The target is a type II toxin-antitoxin system RelE/ParE family toxin from Nocardiopsis rhodophaea.

Target sequence: MSDDNPIVYHVAYDSLARKELSRLDKSSARRVHAAVLALAKDPRPRGCRQLKGYPGMWRSRVGGYRVVYRIDDGRLTVLALRVAHRREVFRKY

Starting binder sequence: SKEDEKSVKEFFKELKKELPLSEGELIDRVLEKAEKNKGLKKLLKKEIKNIQAKLDDDDKKKFDEDERNMFIQMGVAIKVLEKYGFLEKQ

Co-folded model of the target and the binder:
Amino acid sequence: MSDDNPIVYHVAYDSLARKELSRLDKSSARRVHAAVLALAKDPRPRGCRQLKGYPGMWRSRVGGYRVVYRIDDGRLTVLALRVAHRREVFRKY
Amino acid sequence: SKEDEKSVKEFFKELKKELPLSEGELIDRVLEKAEKNKGLKKLLKKEIKNIQAKLDDDDKKKFDEDERNMFIQMGVAIKVLEKYGFLEKQ
Repeated sequence: MSDDNPIVYHVAYDSLARKELSRLDKSSARRVHAAVLALAKDPRPRGCRQLKGYPGMWRSRVGGYRVVYRIDDGRLTVLALRVAHRREVFRKY
Repeated sequence: SKEDEKSVKEFFKELKKELPLSEGELIDRVLEKAEKNKGLKKLLKKEIKNIQAKLDDDDKKKFDEDERNMFIQMGVAIKVLEKYGFLEKQ
């Protein structure tokens, strides 16, 4: 009999992402947190996107927010790097 | 230019004094300080332009402009941090 236990990733927040999460209202923070925790069992959920050229870096949308995260399939880890509202202004270069 | 290279080296010398920093904090510090470091700003602008020139229609469909800018800036910052030994290369 083959073992078909699902693969589970370890999920963590970068300290910057943790600070960004703490700035959200309580209900938005809970929704974003729940979505991030769900990545443990499904690191590439429906609607996630990867930008070409940046290996292992992904974006998922949670309401008006975006979670940017890194997947390491070799280590089975997911690291949330950023939590940003879609209208947040980023630096222009 | 030699002045630009000197400016970038000075930035990383100062950044080393701030360790330990998380990956996200390192990325943010590079992008934040580039506003006031001429050599670093030029380096990031050059790399950002190079990546933007390579985006195809599929990339533009998958991400709105703000998302693309965020990913490009993060990716360029990671590349520069790897070059100067602050993050492990993939």

All structures and outcomes here were computed, and none was confirmed by experiment.

The first design made the swaps F63L and D66R. Binder F63 had rested on target R49, Q50, L51 and R59, while D66 only grazed target R86 and F90. The new binder was predicted to match the parent sequence, which was kept. L63 barely reached target R49, but R66 hydrogen-bonded to the backbone of target R87, so a loss and a gain may have cancelled.

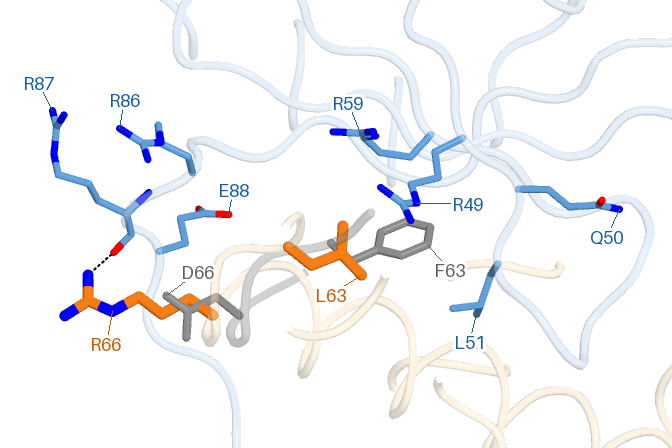
Swaps F63L and D66R near target R49, L51, R59 and R87, with old side chains gray, new ones orange and target residues blue. Throughout, dashed lines are the polar contacts of just the one model drawn; the text follows the consensus of the predictions, so the two can differ.

Next came S22V and I78V. Binder S22 had hydrogen-bonded to target D14 and S15, and I78 had touched target M57. Benchmarked against the parent sequence, this variant ranked far lower for predicted binding and was dropped. It could not be placed reliably on the target. Valine lacks serine's hydroxyl, a plausible cause, though the shorter side chain at 78 may have contributed.

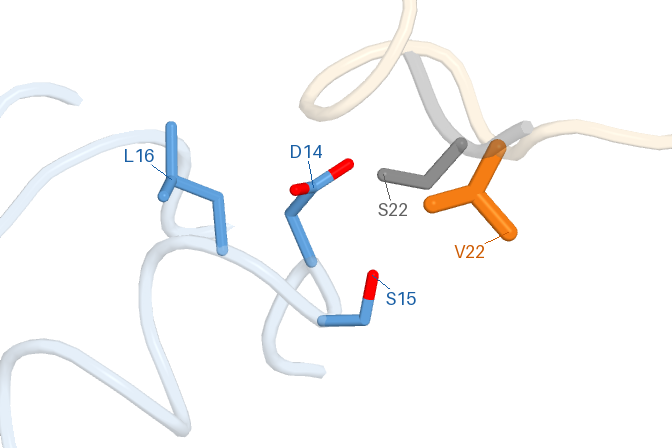
S22V laid onto the parent's pose, beside target D14, S15 and L16.

E35Q, D64E and E67Q altered acidic residues. Binder E35 had formed a salt bridge with target R91, D64 had brushed target R61, and E67 had paired with target R59, R61 and R66. The computed outcome for engagement of the target was a loss, so the parent sequence stayed. The binder shifted, and none of the new residues held a steady contact. Neutral glutamine probably could not replace a carboxylate among these arginines.

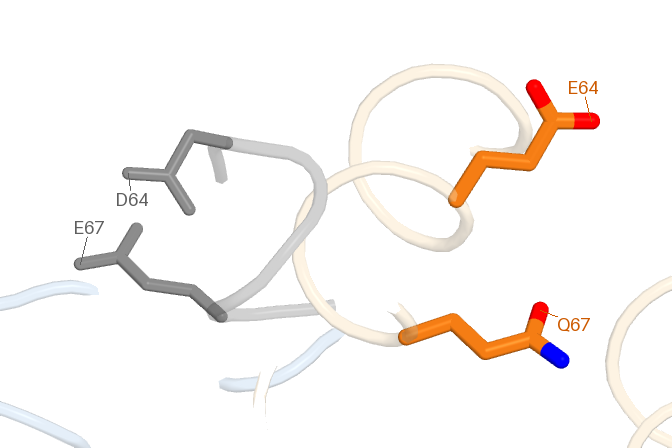
E67Q and D64E, with the old binder laid onto the new pose and no target residue close enough to draw.

K62G was paired with F71M. Binder K62 had lain against target R49, and F71 against target L51, M57, W58, R59 and V68. The binder with both swaps was predicted to outbind the parent sequence and took its place. G62 made a backbone hydrogen bond to target R59, and M71 kept the same neighbors. Removing a positive charge beside an arginine may have helped, as may methionine's flexibility.

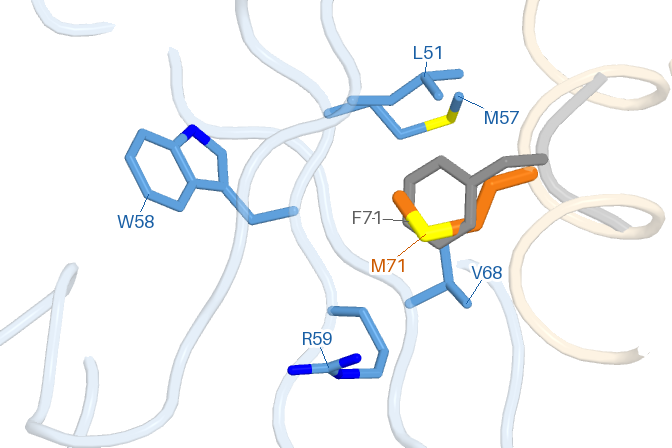
F71M among target L51, M57, W58, R59 and V68.

The following design carried E25V, D28H and M71E. Binder E25 had hydrogen-bonded to target S15, D28 had skimmed target L16, and M71 had occupied the largely nonpolar patch around target M57. Against the parent sequence, it ranked far lower for modelled binding and was discarded. V25 lost the hydrogen bond, and H28 leaned on target L16. E71 turned to target R49 and R59, keeping only L51 of the nonpolar contacts. Its salt bridges apparently could not repay the lost packing and hydrogen bonds.

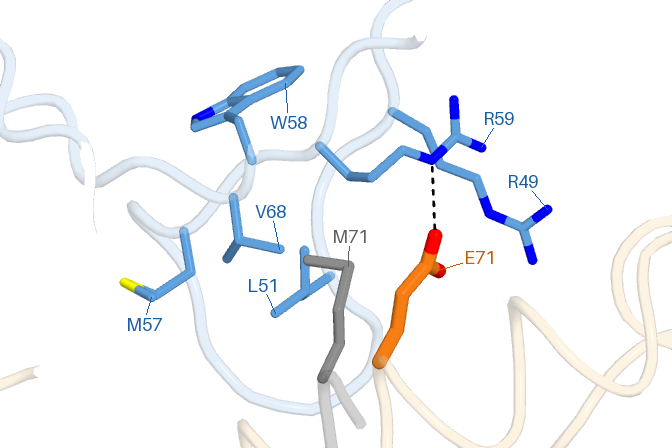
M71E with target R49, L51, M57, R59 and V68.

D66G and Q73N both shortened side chains. Binder D66 had hardly touched target R86 and F90, while Q73 had hydrogen-bonded to the backbone of target R91 and rested on target Y93. The predicted result was an improvement, and this design became the parent sequence. N73 preserved those interactions, and G66 remained marginal. The contacts do not explain the gain.

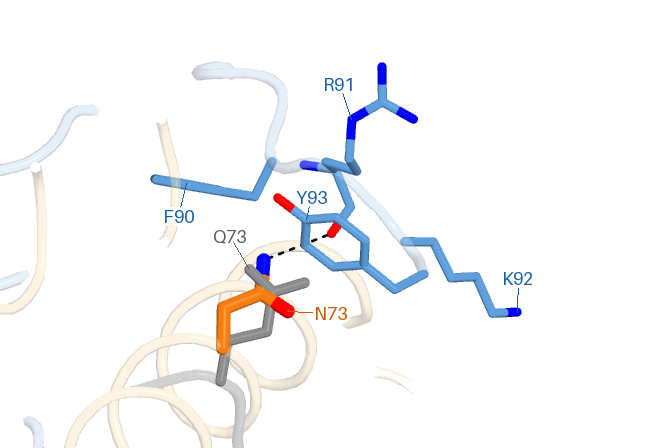
Q73N beside target F90, R91, K92 and Y93.

K45R, L55F and E65R followed. Binder K45 had touched target Y93, L55 had grazed target L51 and K52, and E65 had formed a salt bridge with target K92. This binder was expected to roughly match the parent sequence and was not adopted. R45 stayed on target Y93, F55 settled against target L51, and R65 found no steady partner. Either the salt bridge mattered little or added packing offset its loss.

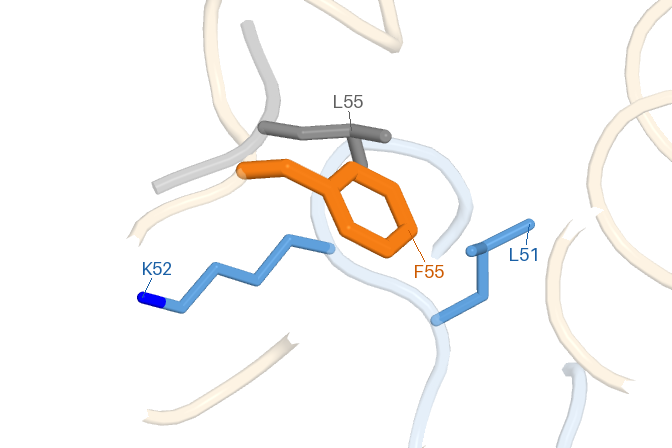
L55F next to target L51 and K52.

Another design combined M70I, M71F and I72V. Binder M70 had covered target V68 and F90, M71 the patch around target M57, and I72 just the edge of target L51. It ranked below the parent sequence for predicted binding and was set aside. I70 kept only target F90, F71 touched only target L51 and Y54, and V72 made no steady contact. Phenylalanine had fitted at 71 originally, so its changed surroundings were probably part of the problem.

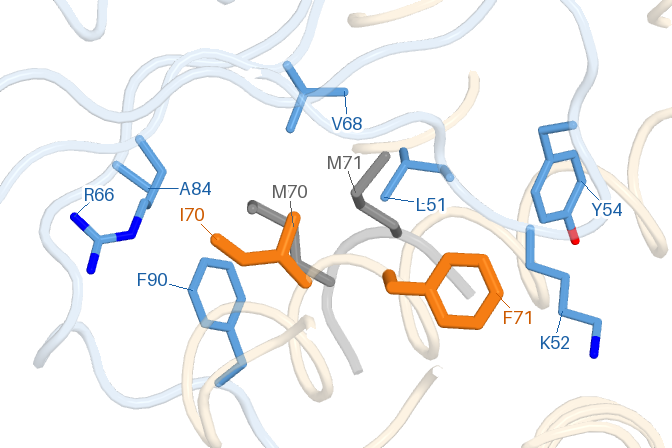
M71F and M70I near target L51, Y54, V68 and F90.

I51P and F63I came next. Binder I51 had rested on target Y54, and F63 on target R49, Q50, L51 and R59. The computed outcome was a large loss, leaving the parent sequence in place. P51 lost contact, I63 only brushed target R61, and the bond from binder G62 to target R59 disappeared. Since a design with leucine at 63 had held level, helix distortion by proline or isoleucine's branched shape seemed likelier causes than the missing ring alone.

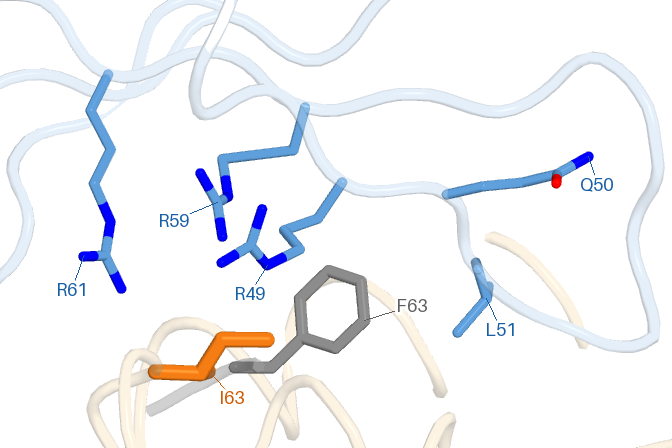
F63I with target R49, Q50, L51, R59 and R61.

G66Y, N73F and M74Q were then combined. Binder G66 had barely met target F90, N73 had engaged the target's R91 backbone and Y93, and M74 had nestled among target M57, V68, L81 and R82. The binder was predicted to underperform the parent sequence badly and was dropped. Y66 reached target R86 and E88, F73 packed without the hydrogen bond, and Q74 lost target V68 and L81. Losing that bond and putting an amide on a nonpolar surface probably outweighed the added aromatic contacts.

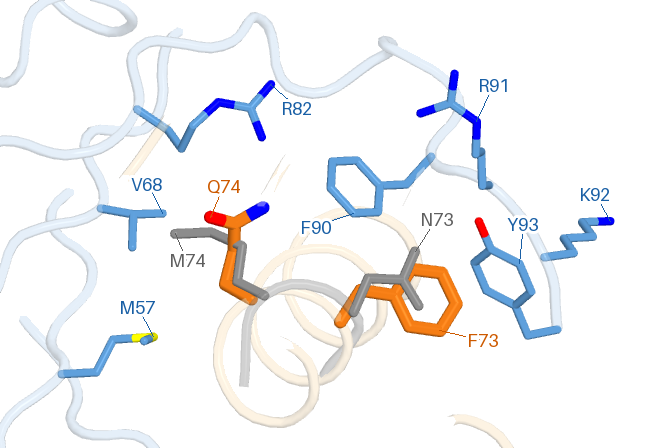
M74Q and N73F near target M57, V68, R82, R91 and Y93.

L44I accompanied E67Q. Binder L44 had lain on target Y93, and E67 had bridged to target R59, R61 and R66. Compared with the parent sequence, the variant ranked far lower for modelled binding and was discarded. I44 still touched target Y93, although binder K41 no longer did. Q67 merely rested on target R66. Glutamine is about glutamate's size, so the missing charge was the likeliest cause.

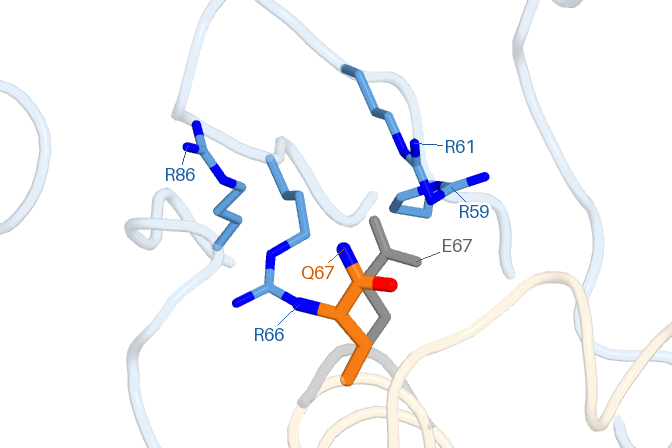
E67Q facing target R59, R61 and R66.

The next swaps were K41V, I72M and M74V. Binder K41 had touched target Y93 near the like-charged target R91, I72 had grazed target L51, and M74 had contacted target M57, V68, L81 and R82. The predicted outcome was a severe loss, and the parent sequence was retained. No trustworthy binding arrangement emerged. Valine may have been too short at 74, but there were no contacts to test that idea.

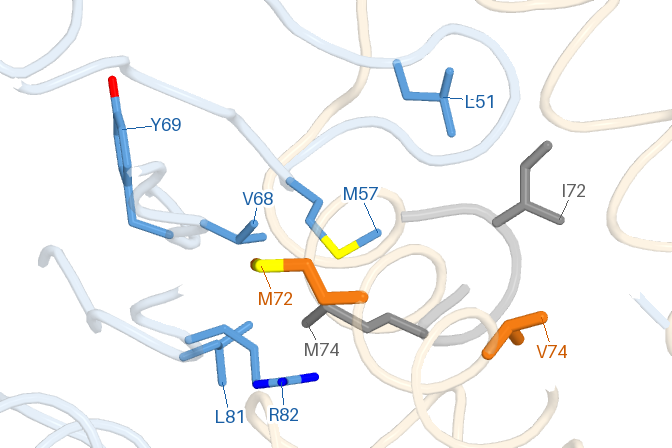
M74V and I72M laid onto the parent's pose, near target L51, M57, V68 and L81.

E35F, G75A and I78R were tried together. Binder E35 had paired with target R91, the G75 backbone had hydrogen-bonded to target Y54, and I78 had barely reached target M57 and R70. This binder was predicted to outbind the parent sequence and replaced it. F35 lay against target R91 and Y93. A75 and R78 packed against target Y54, which gained hydrogen bonds from binder R78 and E82. Fuller coverage of both tyrosines probably outweighed the lost salt bridge and R78's closeness to positive target R70.

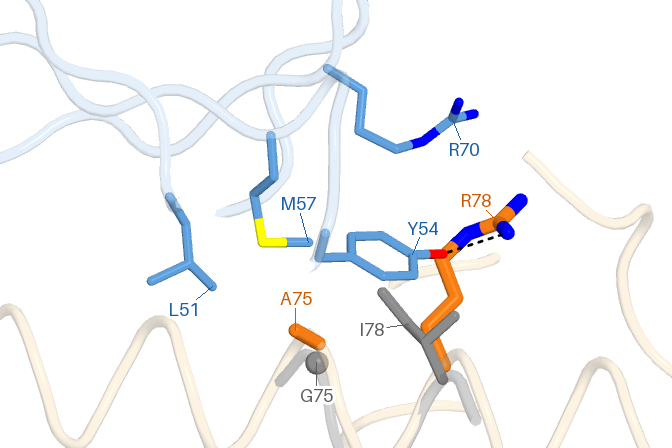
I78R and G75A beside target Y54, M57 and R70.

I48V, L55K and E65D followed. Binder I48 had touched target Y93, L55 had skimmed target L51 and K52, and E65 had paired with target K92. The variant ranked lower than the parent sequence for computed binding and was set aside. V48 still met target Y93, but K55 and D65 had no steady partners. With the salt bridge at 65 having seemed dispensable earlier, thinner packing at 48 or a new positive charge near target K52 may have mattered more.

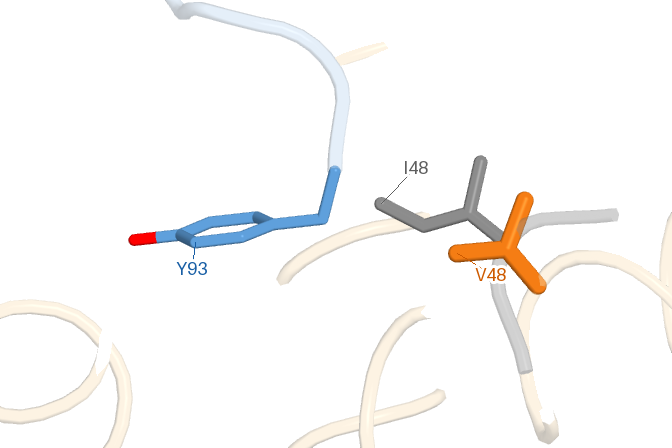
I48V against target Y93.

L55S, M74L and R78Y made up another design. Binder L55 had been peripheral, M74 had touched target M57, V68, L81 and R82, and R78 had engaged target Y54 and R70. The predicted outcome was essentially no change, so the parent sequence stood. S55 made no steady contact, L74 kept its predecessor's neighbors except target L81, and Y78 packed on target Y54. Similar nonpolar coverage apparently sufficed without arginine's hydrogen bond.

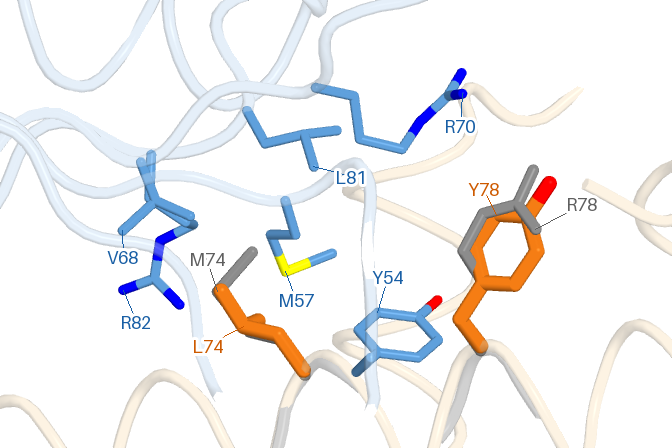
M74L and R78Y near target Y54, M57, V68 and L81.

D28F was combined with E67M. Binder D28 had only brushed target L16, whereas E67 had paired with target R59, R61 and R66. The binder was expected to fall far short of the parent sequence and was dropped. It had no dependable placement on the target. This again suggested a need for negative charge at 67, although the bulk of F28 could also have interfered.

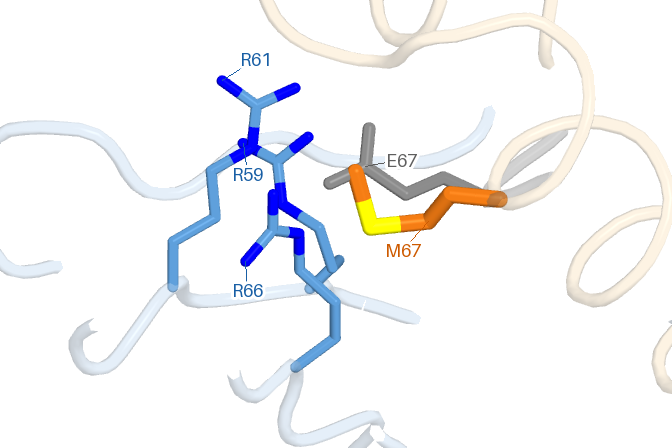
E67M laid onto the parent's pose, facing target R59, R61 and R66.

K54N and K79S each removed a lysine. Binder K54 had grazed target G53, and K79 had lain along target Y54. Measured against the parent sequence's prediction, the variant ranked lower for binding and was discarded. N54 remained marginal, S79 hardly reached target Y54, and binder L31 and A34 lost interactions with target Y93. Lysine's long carbon chain at 79 may have supplied useful packing.

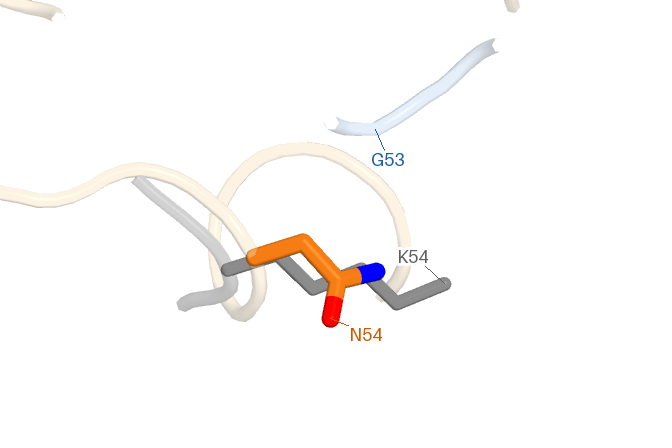
K54N beside target G53.

E25D, F35M and N73R were also tried. Binder E25 had hydrogen-bonded to target S15, while F35 and N73 had both engaged target R91 and Y93. The computed outcome was a loss, and the parent sequence remained. D25 kept its hydrogen bond, but M35 lost contact and R73 only grazed target Y93. Binder A34 and L44 also left that tyrosine, suggesting that the pocket around it had loosened.

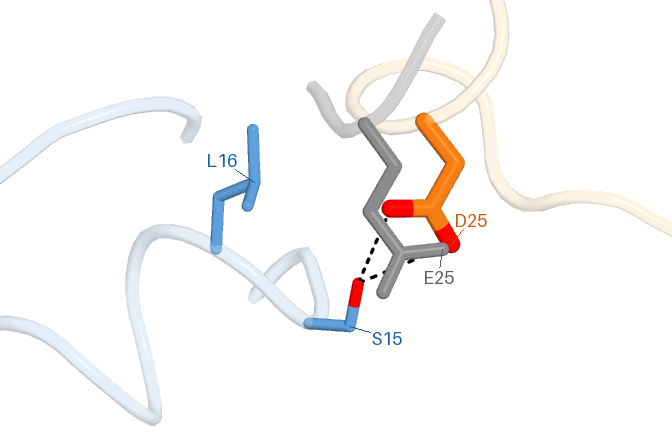
E25D next to target S15 and L16.

The best design overall carried E35F, K62G, D66G, F71M, Q73N, G75A and I78R. It was predicted to bind far better than the start, with a confidently modelled interface.

Final binder sequence: SKEDEKSVKEFFKELKKELPLSEGELIDRVLEKAFKNKGLKKLLKKEIKNIQAKLDDDDKKGFDEGERNMMINMAVARKVLEKYGFLEKQ

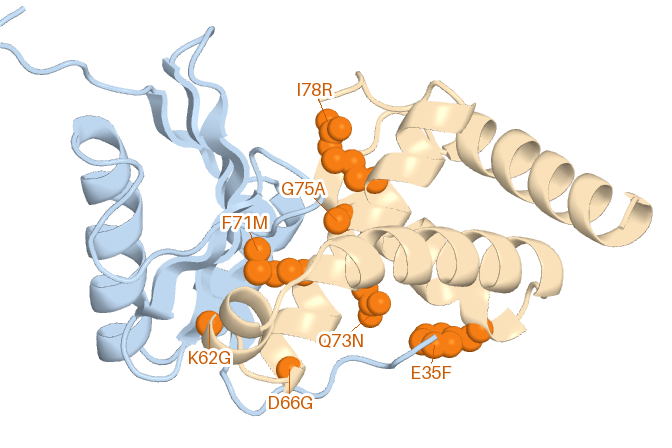
The whole final complex, with the target pale blue, the binder pale orange and side chains that differ from the start as orange spheres.

Because swaps always came in groups, the case for any single residue is an inference. The predictions most consistently favored glutamate at binder position 67, facing target R59, R61 and R66. They also favored flexible nonpolar side chains on the surface around target M57, V68 and F90: methionine at binder positions 70 and 71, and methionine or leucine at 74. Glycine suited binder positions 62 and 66, and hydrogen-bonding side chains at 22 and 25 suited target D14 and S15.

The target's Y93 was best enclosed by binder L31, A34, F35, L44 and I48, with N73 bonding to the nearby target R91 backbone. Target Y54 was well served by alanine at binder position 75, arginine or tyrosine at 78, and lysine at 79. The predictions argued against neutralizing binder position 67, placing polar groups at 71 or 74, putting proline in the helix at 51, or giving up the backbone-directed hydrogen bond from 73.